Biochemist: The target is a membrane-anchored ubiquitin-fold protein from Streptophytina, with this sequence: MTGNQEQFEIKFRLTDGSDIGPKSFPAATSIATLKESILAQWPKDKENVPRTIKDLKLISAGKILENNKTVGECQSQSPLCDTPGTVTTMHVVVQPPTTDKDKKAANDAAHHKCGCVIL

The starting design is a 71-residue helical minibinder: SKELIRIAQRFGSPFAIAQMMYLIEVLERLGERMARREFDKVVRTLEENGEDVSKDDLQSVFDEIIAVHNQ

Structure prediction before any mutation:
Amino acid sequence: MTGNQEQFEIKFRLTDGSDIGPKSFPAATSIATLKESILAQWPKDKENVPRTIKDLKLISAGKILENNKTVGECQSQSPLCDTPGTVTTMHVVVQPPTTDKDKKAANDAAHHKCGCVIL
Amino acid sequence: SKELIRIAQRFGSPFAIAQMMYLIEVLERLGERMARREFDKVVRTLEENGEDVSKDDLQSVFDEIIAVHNQ
């Protein structure tokens, strides 16, 4: 189906209350593409700078958005989305991969005793 | 509003903060009844995501947000 794509104005709100955008995106834009745009616009003076889209979660209408979904698919579910000309707010969470939580110290400092892998 | 956002920011979990900020937007734009309906969805989403945030804490903060909003 090749319809002309509706444009959505999207503002990305960080947990400190600041915003990135707003910026316009076609309905067919993937969530992964939104995350790339967020990375490109991320303020460099922040402490917790995401490095890849894997470090980001987007939340809209209370739901964590999946990378392979489109803006149009996600927006149809929001109680806030039906007002033409309004800016949609998506919430951004920086959550680095769990390597730090996965006892990375055990990995780095535990080059000893490969045998700990045994069981 | 900034005051309401500061209340949401009391959580240590960024997911909980973001979800409360969404509820503030619903409260401000659609009113308390709709915000309470969305709160139930937020709790389920946080539980499904495995967040270490109690339902009682979520409810307490949400009730405070509503109370401050109604001042």

Where does it sit?

Structural biologist: Mainly through helix 2, it covers the target's strand residues I59, H91 and V93, and the target loops around T15, G62 and L80. Every structure and outcome here is a computed prediction rather than a measurement.

Biochemist: Let's mark target residues as such; all others are the binder's. M21, in helix 2, lies against target R13, T15 and H91. Which direction does binding move with M21H?

Structural biologist: Downward, in the prediction. Histidine keeps only target T15, which suggests that flexible methionine spans this patch better than a polar ring.

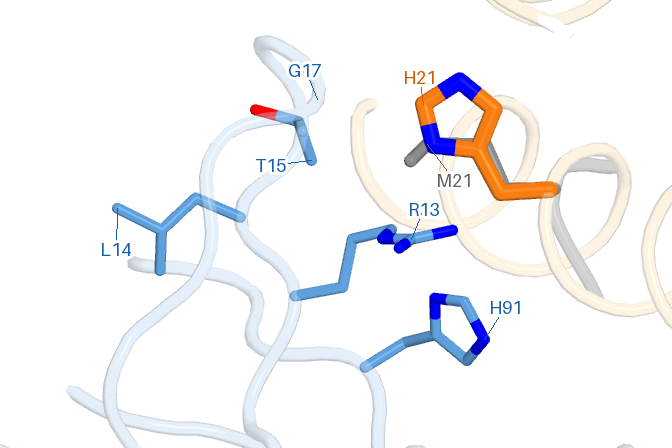
M21H beside target R13, T15 and H91, with the old side chain gray, the new one orange and target residues blue. In every panel, a dashed line is a polar contact in that particular model; only those that persist from model to model count as bonds in the text.

Biochemist: R29, in helix 2, touches target L80. Would the R29V variant bind more weakly than the parent sequence, our best so far, or more strongly?

Structural biologist: Probably neither; they are predicted to be roughly equal. Valine still meets target L80, so arginine's charge seems dispensable. The parent sequence stays.

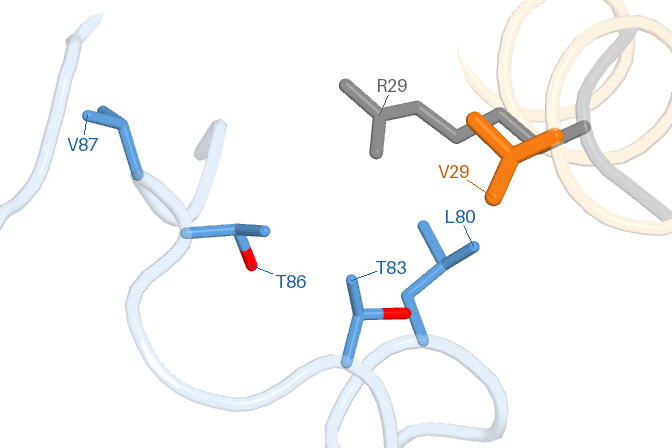
R29V near target L80, T83 and T86.

Biochemist: Q19, in helix 2, touches target G62 and hydrogen-bonds to its backbone. Your verdict on Q19L: tighter, looser or the same?

Structural biologist: Tighter, as modelled. Leucine gives up the bond but contacts target G62 and I59, while F15 loses the latter. A hydrophobic side chain apparently suits this spot. Q19L joins the parent sequence.

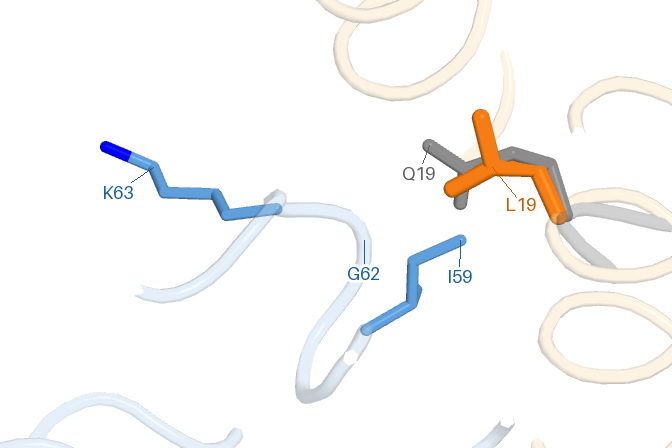
Q19L near target I59, G62 and K63, with the old binder laid onto the new pose.

Biochemist: Y22, in helix 2, rests on target A61 and G62; E38, in helix 3, grazes target A61 and P79. Characterise the outcome of Y22R+E38A.

Structural biologist: Greatly impaired predicted binding. No reliable pose emerges, so new contacts cannot be read. Replacing an aromatic ring with a charged group may be costly, but neither mutation is isolated.

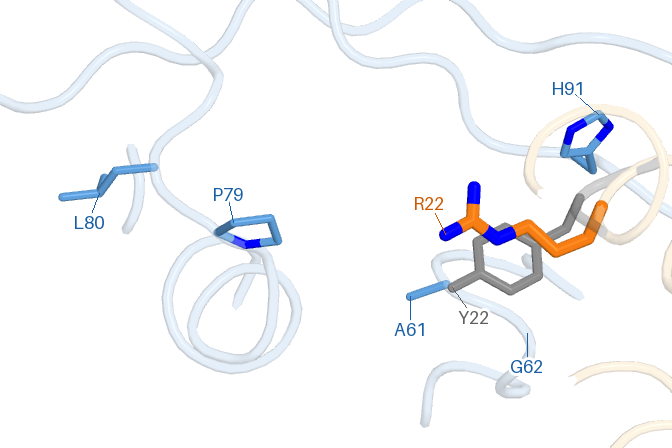
Y22R near target A61, G62 and P79.

Biochemist: G12, in a loop, has no lasting target contact, unlike Y22 on target A61 and G62. True or false: G12V+Y22M binds less well than the parent sequence.

Structural biologist: True, and the predicted loss is large. V12 brushes target H111, M22 contacts target H91 instead, and R29, L30 and T45 each lose some packing. Either the missing ring or a less flexible loop could be responsible.

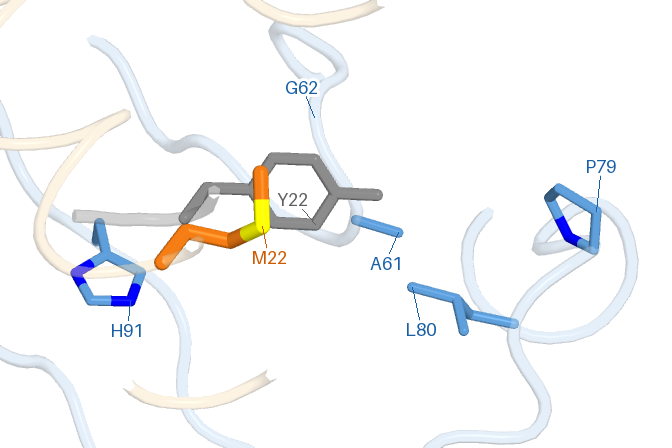
Y22M near target A61, G62 and H91.

Biochemist: Loop residue F11 makes no steady contact, and A18, in helix 2, skims target T15, I59, H91 and V93. Where does F11H+A18F land relative to the parent sequence?

Structural biologist: Far below it in predicted binding. H11 remains unengaged. F18 presses against the residues alanine skimmed, but Q9 and I17 lose target T15, and M21 loses target R13. The ring may prop its neighbours away, although F11H could also contribute.

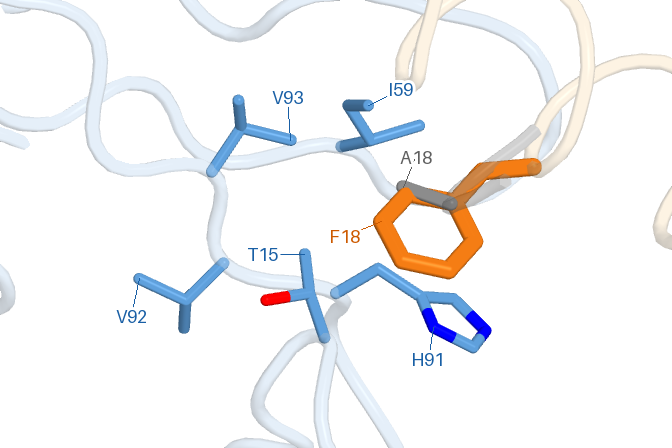
A18F among target T15, I59, H91 and V93.

Biochemist: D57, in helix 4, has no stable target contact, while Y22 covers target A61 and G62. Which way does binding move with Y22K+D57F?

Structural biologist: Sharply downward, by prediction, and the binder cannot be placed with confidence. This echoes the arginine variant, so a positive charge may suit position 22 poorly, but D57F clouds that reading.

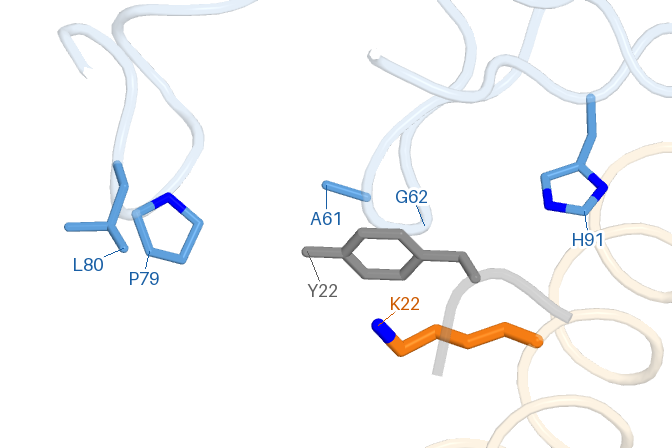
Y22K near target A61, G62 and L80.

Biochemist: L30, in helix 2, contacts target P79 and L80, and E38 lightly touches target A61 and P79. Would L30Y+E38F bind more weakly or more strongly?

Structural biologist: More weakly, the prediction suggests. Y30 keeps only target L80, while F38 meets target P79 and L80. Elsewhere, P14 loses target V93, and F15 loses target K57 and Q95. Bulk at one end may loosen the other.

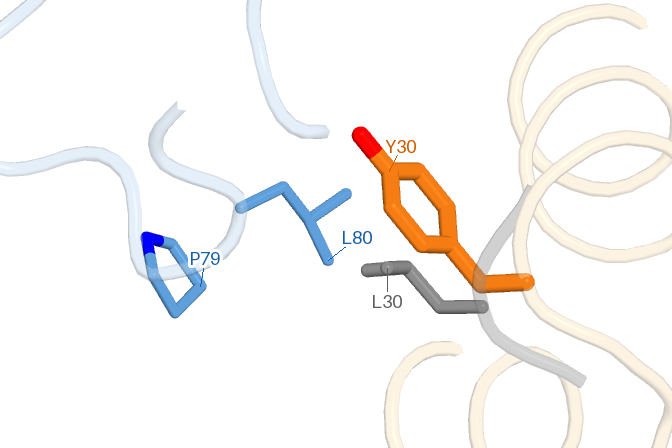
L30Y beside target P79 and L80.

Biochemist: Y22F+D57W alters the tyrosine on target A61 and G62 and the aspartate outside the interface. Tighter, looser or the same?

Structural biologist: Much looser, as computed. Yet F22 keeps those partners and adds target L80, and W57 makes no steady contact. The contacts don't explain the drop; the lost hydroxyl or a disturbed helix 4 might.

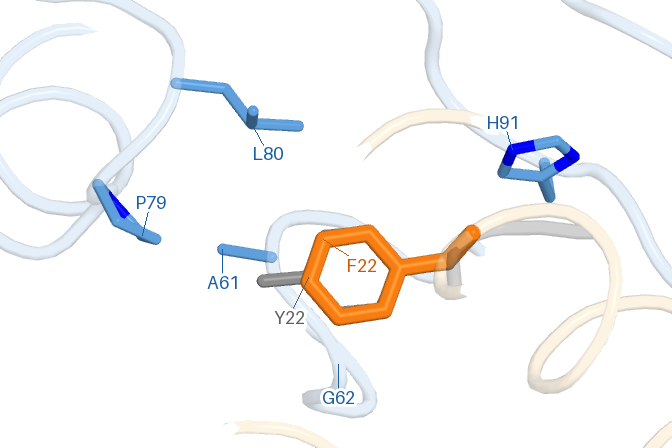
Y22F near target A61, G62 and L80.

Biochemist: I5, in helix 1, only brushes target R13, and D57 has no regular target partner. How would you characterise I5T+D57P?

Structural biologist: Severely impaired binding is predicted. Neither new residue steadily touches the target. Proline lacks the backbone hydrogen that helices use for bonding, so damage to the fold is plausible, though I5T may share the blame.

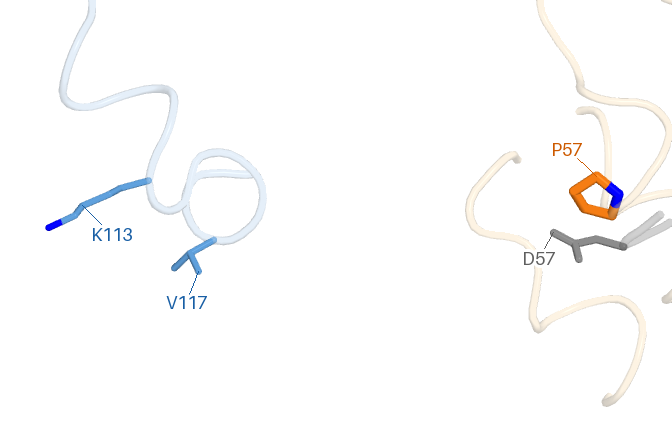
D57P with target K113 and V117.

Biochemist: E38 skims target A61 and P79, and loop residue D52 has no lasting contact. True or false: E38F+D52M no longer binds as well as the parent sequence.

Structural biologist: True, it is expected to bind less well. F38 settles on target P79, M52 stays unengaged, and N49 gains a hydrogen bond to target K57. However, L30 loses target P79 and P14 loses target V93. The ring may compete with L30 for the same surface.

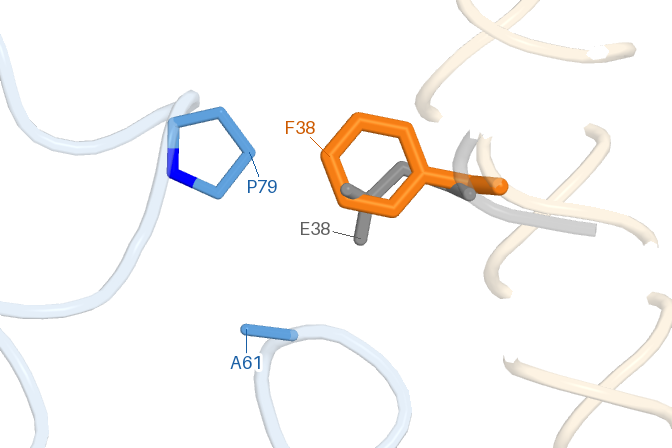
E38F beside target A61 and P79.

Biochemist: F11I alone changes a loop residue with no steady hold on the target. Where does this variant land?

Structural biologist: Below the parent sequence, as modelled. Isoleucine has no hold either; N49 bonds to target K57, but P14 slips off target V93. The effect looks indirect, perhaps because F11 supports the loop leading into helix 2.

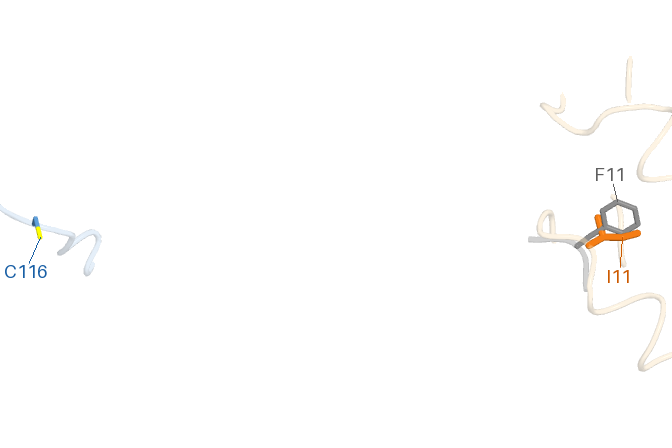
F11I with target C116.

Biochemist: I5 grazes target R13, while F11 lies outside the interface. Which direction does binding take with I5V+F11Y?

Structural biologist: Steeply downward, in the prediction. Neither replacement engages the target; F15 regains target I59, and P14 again loses target V93. Such small changes hardly explain the fall, so the binder's internal packing may be involved.

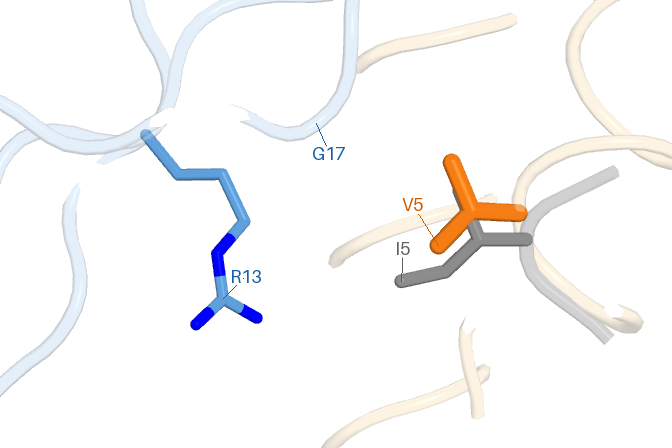
I5V near target R13 and G17.

Biochemist: F15, in helix 2, contacts target K57, I64, V93 and Q95; N49, in helix 3, contacts target I64. Would F15V+N49Y bind more weakly or more strongly?

Structural biologist: More strongly, by prediction. V15 keeps only target I64, but Y49 lies against target K57 and I64 and hydrogen-bonds to target Q95. T45 also gains target K63. The smaller valine may make room for tyrosine, which offers both a ring and a polar tip. Neither earns the credit alone, and both enter the parent sequence.

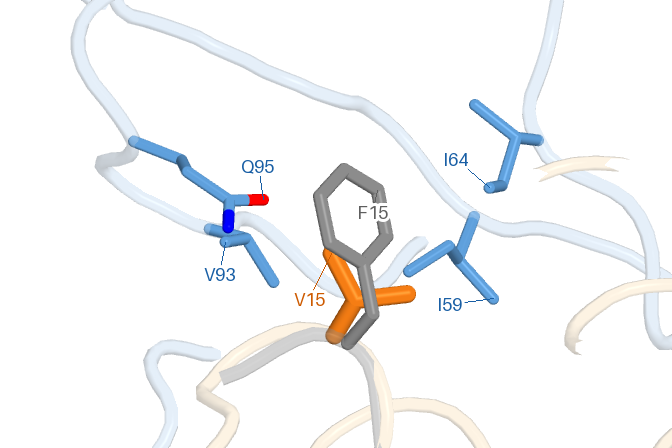
F15V near target I64, V93 and Q95, with the old binder laid onto the new pose.

Biochemist: In helix 2, P14 touches target V93 and I17 touches target T15. Is P14Q+I17T tighter, looser or the same?

Structural biologist: About the same, as computed. Both contacts persist, and Q14 adds packing and a hydrogen bond with target T15. That bond may merely replace one with water. Neither mutation is kept.

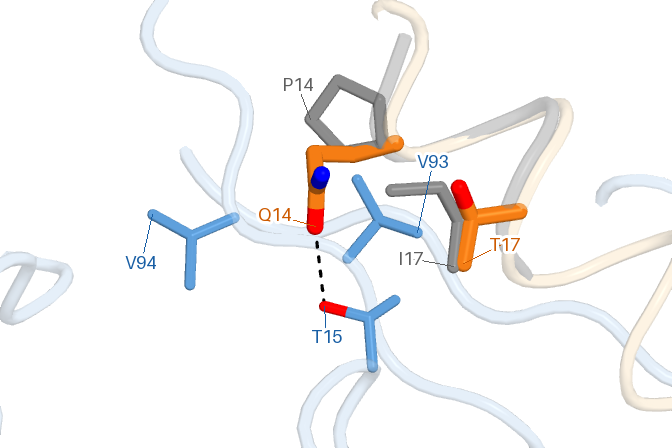
P14Q+I17T beside target T15, V93 and V94.

Biochemist: A18 lightly meets target T15, I59, H91 and V93, and Y22 sits on target A61 and G62. Characterise A18Y+Y22F.

Structural biologist: Heavily impaired predicted binding. Y18 packs against alanine's neighbours, F22 adds target P79 and L80, and the pose shifts. As with F18, Q9 and I17 lose target T15, and M21 loses target R13. That repetition suggests crowding at position 18, though Y22F may also cost something.

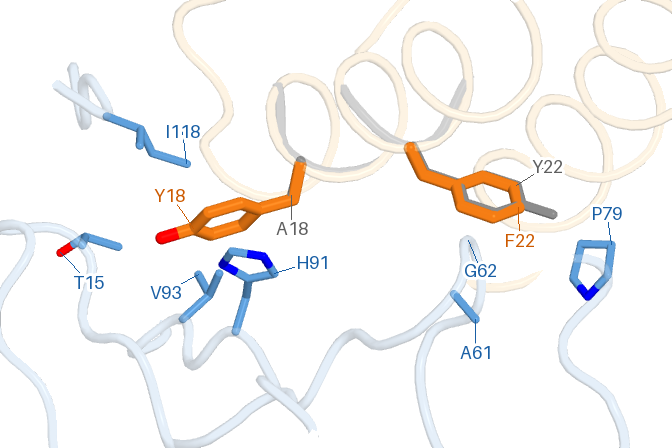
A18Y+Y22F near target T15, A61, G62 and H91, with the old binder laid onto the new pose.

Biochemist: D56, in helix 4, makes no persistent target contact. True or false: D56E binds less well than the parent sequence.

Structural biologist: False; it is predicted to bind about as well. Glutamate keeps the charge and also stays off the interface, which probably explains the tolerance. The parent sequence retains D56.

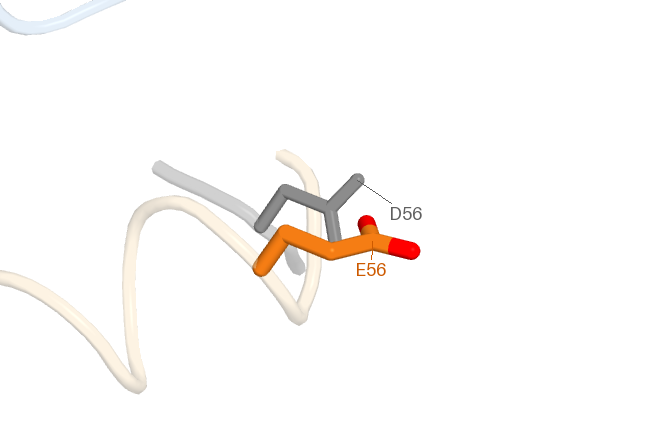
D56E, with no target residue close enough to draw.

Biochemist: T45, in helix 3, hydrogen-bonds to the backbone of target G62 and touches target K63 and I64. Where does T45D land?

Structural biologist: Far below the parent sequence, as modelled. Aspartate only grazes target G62 and K63, the pose shifts, and L19 loses target I59. A new salt bridge from E51 to target K57 doesn't compensate. Threonine probably fits because its hydroxyl can donate a hydrogen bond while its methyl group packs; charged aspartate offers neither.

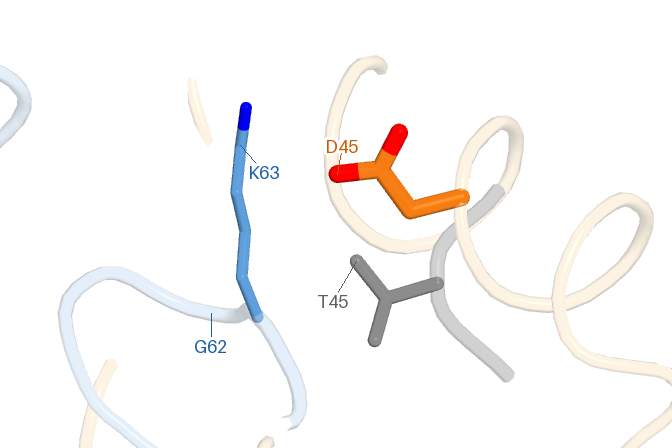
T45D beside target G62 and K63, with the old binder laid onto the new pose.

Biochemist: L30 rests on target P79 and L80; Y49 contacts target K57 and I64 and bonds to target Q95. Which way does binding move with L30I+Y49F?

Structural biologist: Nowhere; the prediction stays roughly flat. Both replacements keep their partners, with F49 touching target Q95 without the hydrogen bond. The ring therefore seems more important than its hydroxyl. Neither mutation is carried forward.

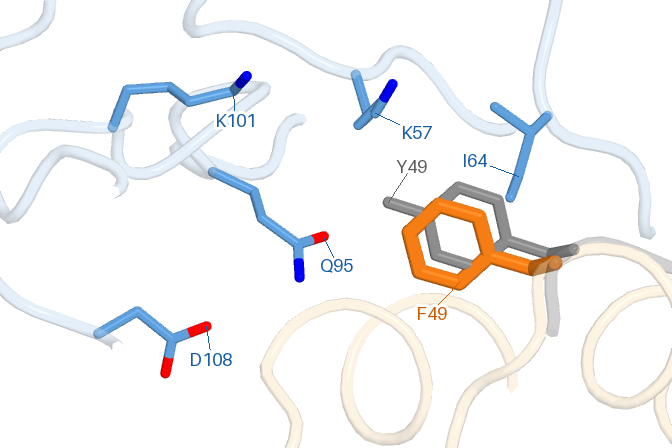
Y49F beside target K57, I64 and Q95.

Biochemist: Which design is best overall?

Structural biologist: The one carrying F15V+Q19L+N49Y, predicted to bind far better than the start, with a confidently modelled interface: SKELIRIAQRFGSPVAIALMMYLIEVLERLGERMARREFDKVVRTLEEYGEDVSKDDLQSVFDEIIAVHNQ

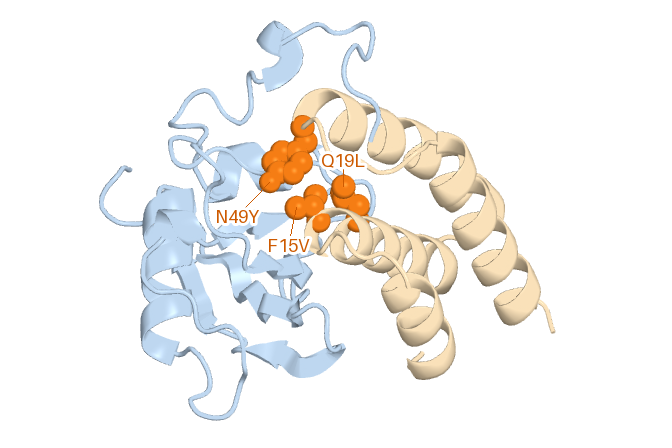
The final complex, target pale blue and binder pale orange, with the side chains changed by F15V+Q19L+N49Y as orange spheres.

Biochemist: So what does this target want from a binder?

Structural biologist: The predictions favor hydrophobic leucine at position 19, against target I59 and G62, and an aromatic ring at 49, against target K57 and I64, paired with valine at 15. They favor keeping methionine at 21 across target R13, T15 and H91, and threonine at 45 for its bond to the backbone of target G62. A small residue at 18 and tyrosine at 22 also look preferable, though those positions only change alongside others.

Positions 14, 17, 29 and 56 tolerate the replacements discussed, as 30 tolerates isoleucine. The predictions argue against aspartate at 45 and, less certainly, against positive charge at 22 or large rings at 18, 30 and 38. They also favor leaving I5, F11 and D57 alone: residues with little or no target contact may still hold the binding surface in shape.